Substitutions in a nanobody modelled against a bacterial antitoxin

Target, a bacterial antitoxin: MAKTITAMHARKNFGQLLNEVSLLHESFIIQRANKPMAALVPIDSNNSVAHPDPSVVKAFQNLVKRIKGPRSKKLEKAIQEMSELLHLKRE

Starting nanobody: QVQLVESGGGLVQAGGSLRLSCAASGFTVGNNPMYWYRQAPGKEREWVAAISSRKGITRYADSVKGRFTISRDNAKNTVYLQMNSLKPEDTAVYYCNVWVLDPEGYSNQYWGQGTQVTVSA

A model of the two together, with the target as the first chain:
């Protein structure tokens, strides 16, 4: 499960955070004013996100479920790209 | 004042075992991730093992997986590295490492003095 930290904490502690991410495979969500802004995640041997954080996957899936009515072409493309990044589509 | 003191190094024949200790003061071992590194002569210091805060999840460099085990004893405020099936290429100075917050909220990196491990063929 990803840990949430403030942008100020990340700034002050970046070296430690990089060790926790790279060596301990921790993940962090960086927030500002209680809004998630970025994630710090491990990289695998193929320079891709090693394992999507379940909380990020759940948040994305809940957002998609709340979309009602027709989806624009731009919105459909964004959903598809995020799904691929999060490893949600099968074959 | 943060201090780390390694001990338990020595000379051992290949195939042998050693247990290193890292006695910590000035912070609580169970509340901070702890790391072991090593440095062979003429080489850069390299990471060996890590143990996470609280849950104690462990991870290892590929070169030592299955042979080395990191652990801790929170009551003694001490971290250990059990090294089995030692090889000559494990010869190095071994260091424990921690990051601890200063009063202004910045994390600072601390190292022990190191302990020499020499593995003869």
């Amino acid at each position: 499960m990803a840990k949430t930290i403030t942008a100020m904490h990340a700034r002050k502690n970046f070296g430690q955070l990089l060790n926790e991410v790279s060596l301990l495979h921790e993940s962090f969500i960086i927030q500002r004013a209680n809004k998630p802004m970025a994630a710090l995640v491990p990289i695998d041997s193929n320079n891709s996100v090693a394992h999507p954080d379940p909380s990020v996957v759940k948040a994305f899936q809940n957002l998609v479920k709340r979309i009602k009515g027709p989806r624009s072409k731009k919105l459909e493309k964004a959903i598809q790209e995020m799904s691929e990044l999060l490893h949600l589509k099968r074959e | 004042q943060v201090q780390l003191v390694e001990s338990g190094g020595g000379l051992v024949q290949a195939g042998g075992s050693l247990r290193l200790s890292c006695a910590a003061s000035g912070f609580t071992v169970g509340n901070n991730p702890m790391y072991w590194y090593r440095q062979a002569p003429g080489k850069e210091r390299e990471w060996v093992a890590a143990i996470s805060s609280r849950k104690g999840i462990t991870r290892y460099a590929d070169s030592v997986k299955g042979r080395f085990t990191i652990s801790r004893d929170n009551a003694k405020n001490t971290v250990y590295l059990q090294m089995n099936s030692l090889k000559p290429e494990d010869t190095a100075v071994y260091y424990c490492n921690v990051w601890v917050l200063d009063p202004e909220g910045y994390s600072n990196q601390y190292w022990g003095q190191g302990t020499q491990v020499t593995v003869s063929a």

The site lay in the target's N-terminal region, on a helical surface bordered by strands and loops. Initially, nanobody Pro33, Tyr35, Trp47, Ala50, Ser52 and Arg59 gathered around target Leu23 and Leu24, while CDR3, the third binding loop, met target Lys12, Asn13, Gly15 and Gln16. Nanobody numbering is sequential along the chain.

All structures were computed, and all outcomes came from scoring their interfaces rather than from measurement. Each trial altered the best nanobody so far, called the template.

Trial 1 changed tyrosine 35 to glutamine, serine 52 to glutamate and glycine 105 to histidine, and was inferior by the score. No reliable pose emerged. Tyr35 had packed against target Asn19, Leu23 and Leu24, and Ser52 against Leu24. Losing a ring and placing a charge beside these leucines may have been unfavorable, although the effects could not be separated.

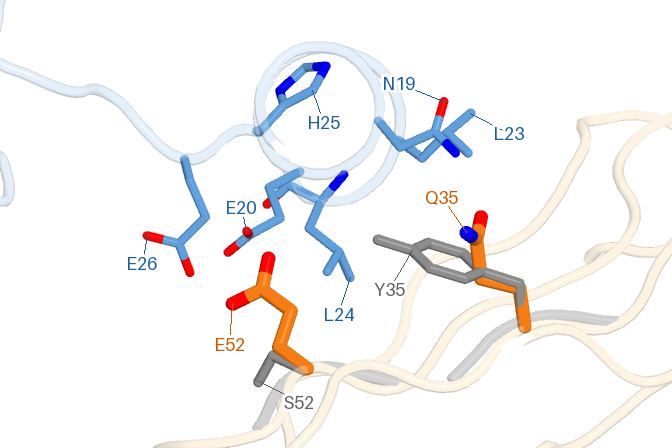
Tyrosine 35 to glutamine and serine 52 to glutamate, overlaid on the template pose near target Asn19, Leu23 and Leu24, with old side chains gray, new ones orange and target residues blue. Here and below, any dashes link polar atoms that lie close in one sampled model; the description keeps to bonds found in a majority of the models.

In trial 2, glutamine 109 to asparagine was expected to reduce affinity. The variant could not be placed with confidence. Gln109 had made no consistent contact with the target, so the contacts left this result unexplained.

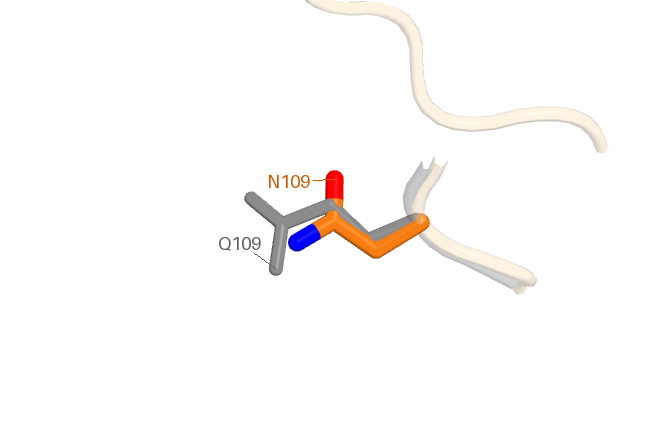
Glutamine 109 to asparagine, overlaid on the template pose, with no target residue close enough to draw.

Trial 3 combined alanine 50 to methionine, serine 52 to tyrosine and tryptophan 99 to leucine. The score placed it below the template, and its pose was uncertain. The small residues at 50 and 52 had rested on target Leu24, where larger ones may not have fitted. The variant also gave up the ring that had covered target Gly15 and Gln16.

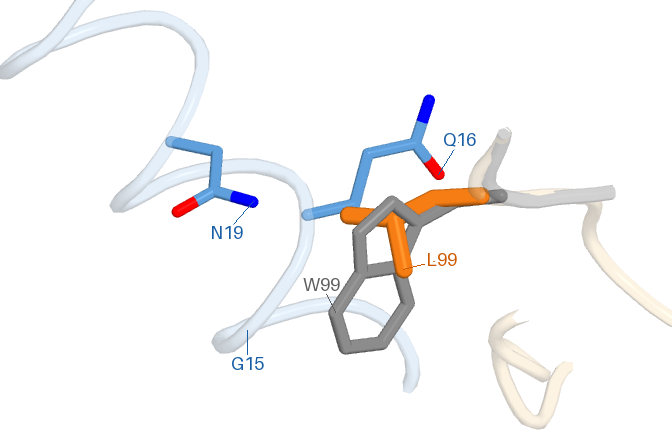
Tryptophan 99 to leucine, overlaid on the template pose near target Gly15, Gln16 and Asn19.

Trial 4 changed proline 33 to alanine, tyrosine 35 to tryptophan and tryptophan 99 to leucine. It was expected to enhance affinity and became the template. The pose shifted. Ala33 kept proline's contact with target Glu20 but not with Leu24. Trp35 retained tyrosine's packing partners and also packed against and hydrogen-bonded to Glu20, an acid well suited to the indole NH. Leu99 lay against target Asn13, Gln16 and Leu17.

Elsewhere, nanobody Ser53 gained hydrogen bonding to target Glu26, Arg59 exchanged its contacts with target His25 for packing on Leu23, and Glu104 lost its backbone bond to target Lys12. No single substitution could be credited.

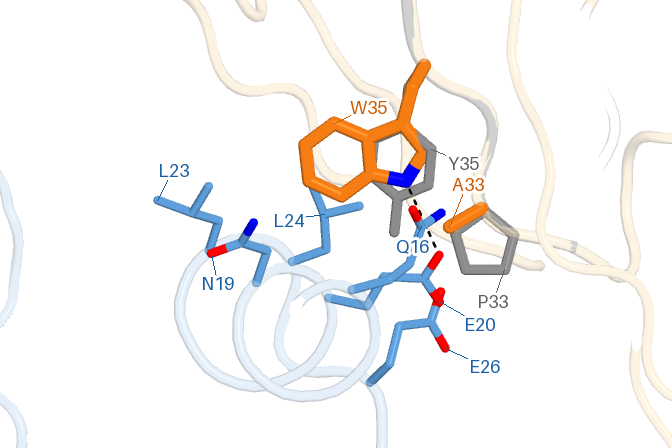
Tyrosine 35 to tryptophan and proline 33 to alanine near target Asn19, Glu20, Leu23 and Leu24, with the earlier nanobody overlaid on the new pose.

Alanine 33 to tryptophan, in trial 5, was expected to reduce affinity greatly. Alanine's methyl group had sat against target Glu20, and with an indole there no dependable pose was found. The position probably lacked room for a large ring.

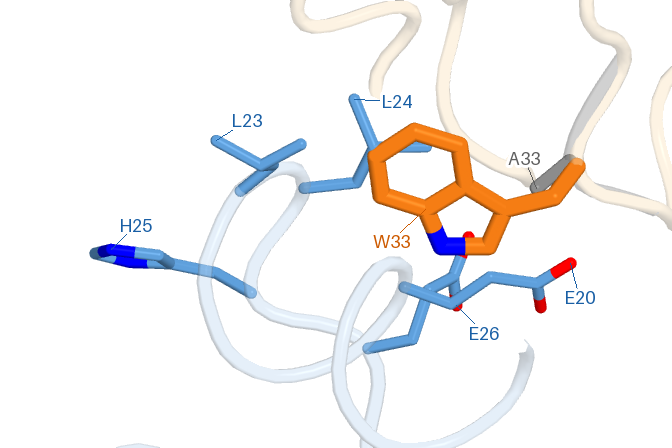
Alanine 33 to tryptophan, overlaid on the template pose near target Glu20, Leu24 and Glu26.

Trial 6 introduced asparagine 32 to aspartate, alanine 33 to tyrosine and glutamate 104 to glycine, and was far inferior by the score. Its placement was unreliable. Asn32 had only grazed target Lys3, while the Glu104 backbone had bonded to target Gln31. Crowding at position 33 would agree with trial 5, but a more flexible CDR3 might also have contributed.

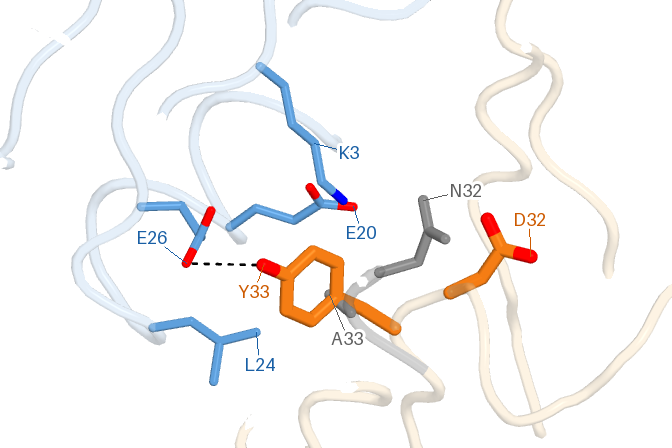
Alanine 33 to tyrosine and asparagine 32 to aspartate near target Lys3, Glu20, Leu24 and Glu26.

For trial 7, with asparagine 31 to lysine, alanine 50 to asparagine and serine 107 to phenylalanine, a large reduction in affinity was expected. No convincing complex was obtained. Ser107 had hydrogen-bonded to target His9 and Asn13, which a phenyl side chain could not do. The variant also put an amide where Ala50 had met target Leu24, and a positive charge near target Lys3.

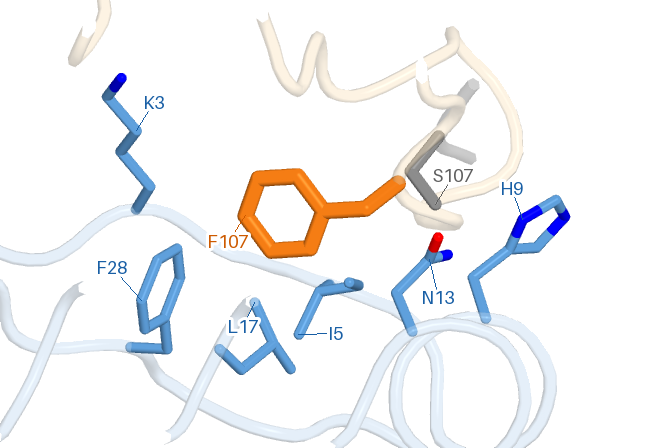
Serine 107 to phenylalanine, overlaid on the template pose near target Ile5, His9 and Asn13.

In trial 8, leucine 101 to isoleucine was superior by the score and was carried forward. Both residues packed against target Lys3, Ile5 and Phe28, a largely nonpolar patch if the hydrocarbon stem of the lysine is included. The unchanged partners did not explain the gain. Branching nearer the backbone may have improved the fit or steadied the loop.

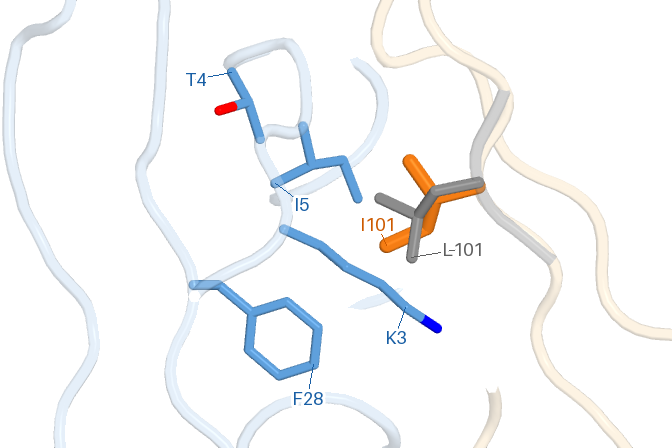
Leucine 101 to isoleucine beside target Lys3, Thr4, Ile5 and Phe28.

Trial 9 changed tyrosine 106 to leucine, serine 107 to glutamine and glutamine 109 to serine, with an expected reduction in affinity. Leu106 did not maintain tyrosine's packing on target Thr6 and His9. Gln107 reached target Ile5 and bonded to His9 through its side chain, but lost the backbone bond to His9 and the bond to Asn13. Ser109 replaced packing on target Gln16 with a hydrogen bond. Backbone bonds from nanobody Glu104 to target Gln31 and from Gly105 to target Thr6 also disappeared, suggesting a loosened loop.

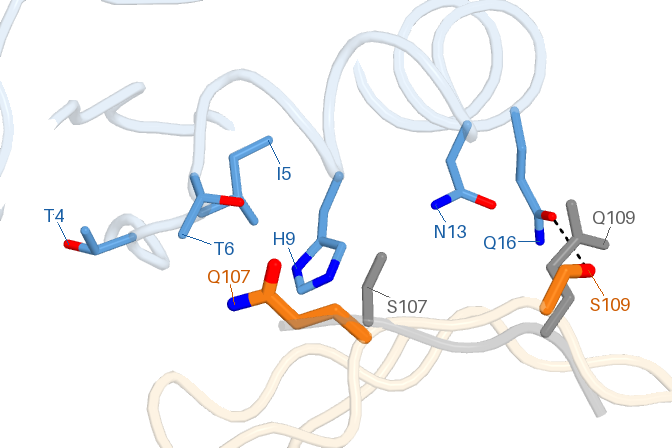
Serine 107 to glutamine and glutamine 109 to serine near target Ile5, His9, Asn13 and Gln16.

Serine 107 to tyrosine, alone in trial 10, proved far inferior by the score. The ring packed against target Lys3, Thr4, Ile5 and His9, and the backbone bonded to Asn13, but serine's side-chain hydrogen bonds were gone. Although nanobody Leu99 gained contact with target Glu20, Ile101 lost its packing on target Lys3, Ile5 and Phe28. The tyrosine appeared to compete with Ile101 for the same surface, so its new contacts came at the expense of existing ones.

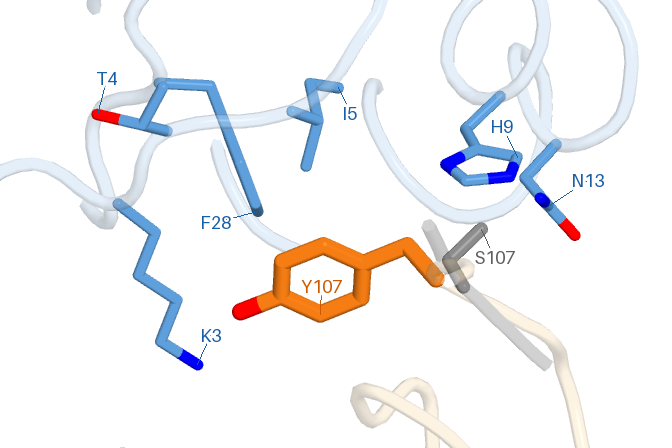
Serine 107 to tyrosine near target Lys3, Thr4, Ile5, His9 and Asn13.

Trial 11 comprised serine 53 to lysine, isoleucine 57 to tryptophan and serine 107 to asparagine. Affinity was expected to fall sharply, and the pose was unresolved. Ile57 had only brushed target Leu23, Leu24 and His25, whereas the serines had bonded to target Glu26 and to His9 and Asn13, respectively. Lysine and asparagine can also form hydrogen bonds, but may have been too long for these positions.

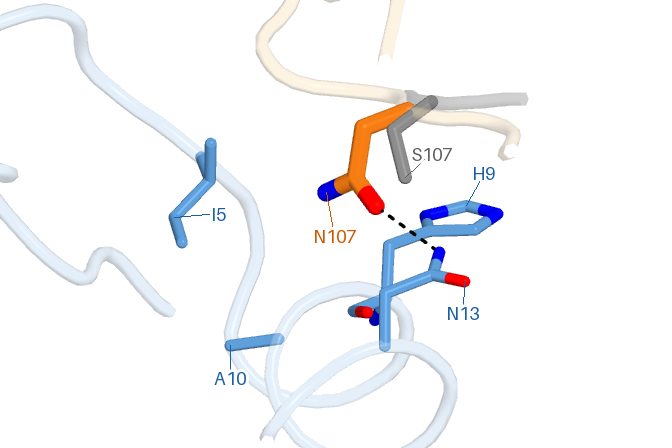
Serine 107 to asparagine near target Ile5, His9, Ala10 and Asn13.

Serine 52 to glutamine, arginine 59 to glycine and leucine 99 to histidine made trial 12 far inferior by the score. The model gave no trustworthy pose. Position 52 was enlarged beside target Leu24, and glycine removed the side chain that had packed on both target leucines and bonded to the Leu23 backbone. A polar ring also replaced leucine against target Leu17. Any of these could have mattered.

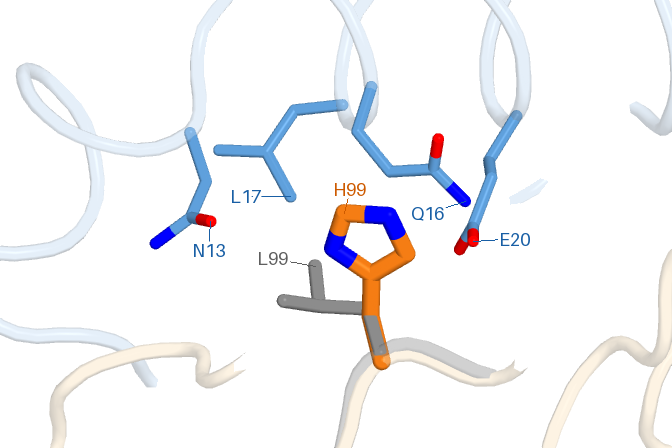
Leucine 99 to histidine, overlaid on the template pose near target Asn13, Gln16, Leu17 and Glu20.

In trial 13, serine 53 to proline, glycine 105 to arginine and tyrosine 106 to tryptophan were together expected to reduce affinity. Pro53, lacking both a hydroxyl and a backbone NH, merely packed on target Glu26. Arg105 and Trp106 only skimmed target His9, and the earlier backbone bond and packing at target Thr6 were lost. Nanobody Tyr37 replaced Asn97 in bonding to target Gln16, while Arg59 lost its packing on target Leu23 and Glu104 its bond to target Gln31.

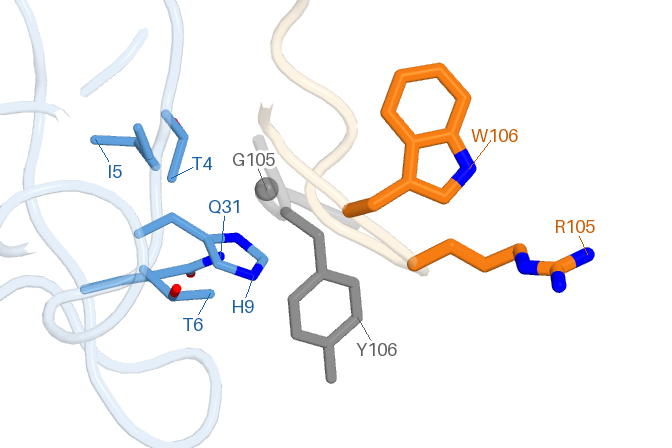
Tyrosine 106 to tryptophan and glycine 105 to arginine near target Thr6, His9 and Gln31.

Trial 14 changed asparagine 31 to alanine, serine 52 to tyrosine and serine 107 to tyrosine, and fell far below the template by the score. It had no well-defined pose. Asn31 had bonded to target Lys3 through its backbone, which alanine could in principle preserve. Tyr107 had already been damaging alone, and Tyr52 may have added crowding at target Leu24.

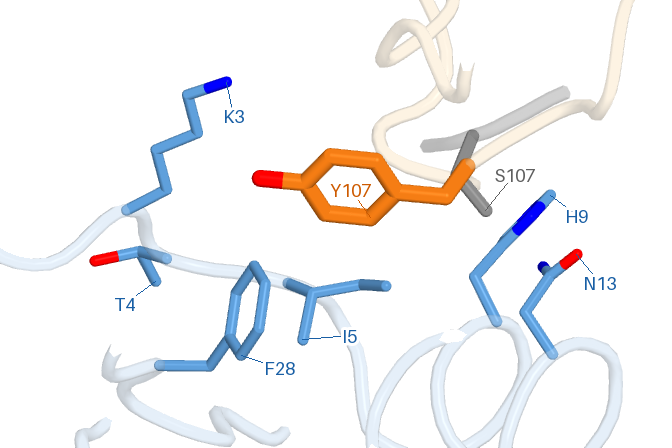
Serine 107 to tyrosine, overlaid on the template pose near target Lys3, Ile5, His9 and Asn13.

Trial 15 combined alanine 50 to proline, serine 52 to glycine and glutamine 109 to asparagine. An enhancement of affinity was expected, and the variant became the template. Pro50 kept the contact with target Leu24, while Gly52 largely withdrew from it. Nanobody Ile57 now packed on that leucine, and Trp35 and Arg59 no longer did. Asn109 hydrogen-bonded to target Gln16, where glutamine had only packed.

The asparagine had been unfavorable in trial 2, before the pose shifted and brought position 109 against the target. Its effect may therefore have depended on context, or the other substitutions may have supplied the gain.

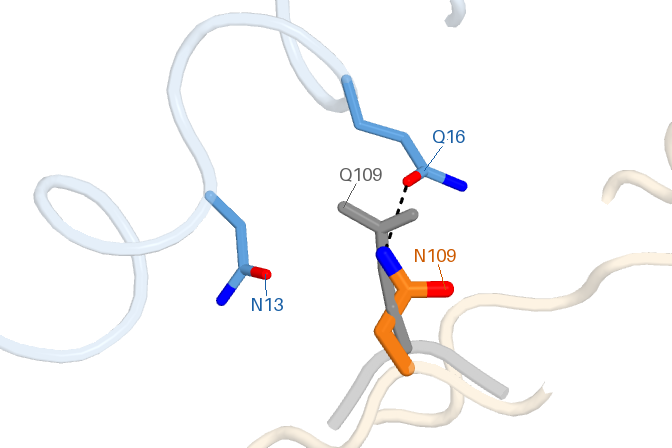
Glutamine 109 to asparagine near target Asn13 and Gln16.

With tryptophan 35 to asparagine, arginine 59 to methionine and serine 107 to glycine, trial 16 was expected to reduce affinity substantially. Asn35 scarcely reached the target, losing the packing on Asn19, Glu20 and Leu23 and the bond to Glu20. Met59 packed on target Leu23 and Leu24 but could not bond to the Leu23 backbone. Gly107 kept only its backbone bond to target His9, and Glu104 released target Gln31. New contacts from nanobody Trp47 to target Asn19 and from Asn109 to target Asn13 apparently did not compensate.

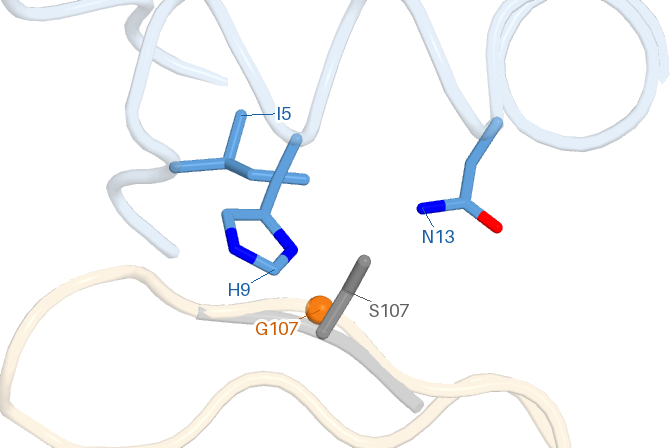
Serine 107 to glycine near target Ile5, His9 and Asn13.

In trial 17, glycine 105 to leucine was inferior by the score. The backbone bond to target Thr6 vanished, and leucine found no stable contact. Its neighbors lost the Glu104 bond to target Gln31, as well as Tyr106 packing and Ser107 backbone bonding to target His9. Glycine probably permitted a loop conformation that a side chain disturbed, consistent with the arginine variant.

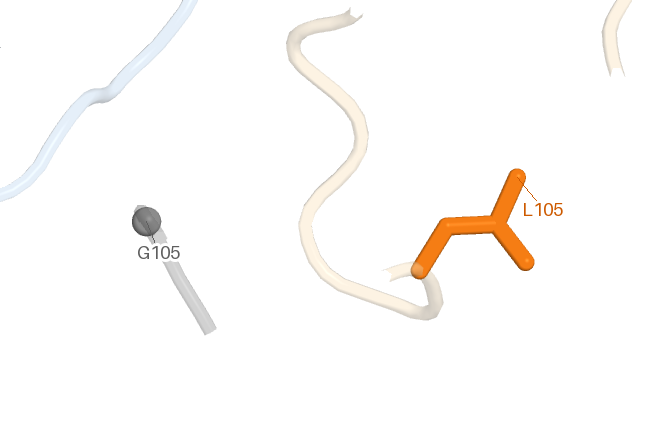
Glycine 105 to leucine, with the earlier nanobody overlaid on the new pose and no target residue close enough to draw.

The best design overall came from trial 15 and carried Ala33, Trp35, Pro50, Gly52, Leu99, Ile101 and Asn109. It was far superior to the start by the score, with a confidently predicted interface.

Final nanobody: QVQLVESGGGLVQAGGSLRLSCAASGFTVGNNAMWWYRQAPGKEREWVAPIGSRKGITRYADSVKGRFTISRDNAKNTVYLQMNSLKPEDTAVYYCNVLVIDPEGYSNNYWGQGTQVTVSA

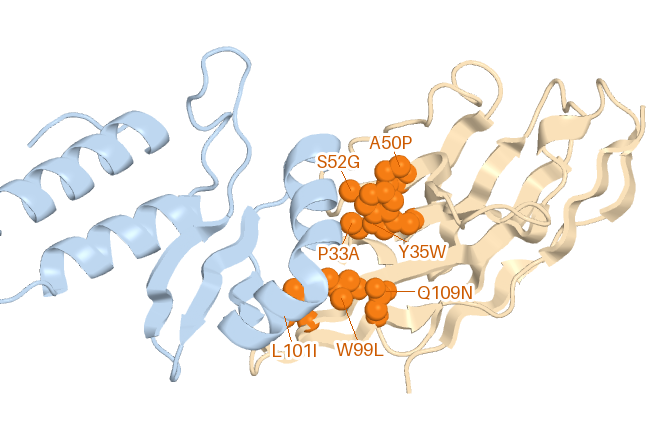
The final complex, with the target pale blue, the nanobody pale orange and side chains differing from the start as orange spheres.

Around target Glu20, Leu23 and Leu24, the predictions favored a large hydrogen-bonding aromatic at nanobody position 35, compact residues at 33, 50 and 52, and packing from Trp47 and Ile57. Nanobody Arg59 and Ser53 supplied hydrogen bonds to the target Leu23 backbone and Glu26, respectively, while Asn31 and Asn32 bonded to target Lys3. In CDR3, the favored arrangement had aliphatic residues at 99 and 101, against target Leu17 and the Ile5 and Phe28 patch. It also had glycine at 105 and tyrosine at 106 against target Thr6, a small hydroxyl at 107 for target His9 and Asn13, and short amides at 97 and 109 for target Gln16.

The predictions argued against large rings at nanobody positions 33 and 107 and against replacing Gly105, with single substitutions supporting the case for tryptophan, tyrosine and leucine, respectively. Larger residues at 52, small polar residues at 35, and loss of Ser53 or Arg59 were also disfavored, although only in combination with other substitutions.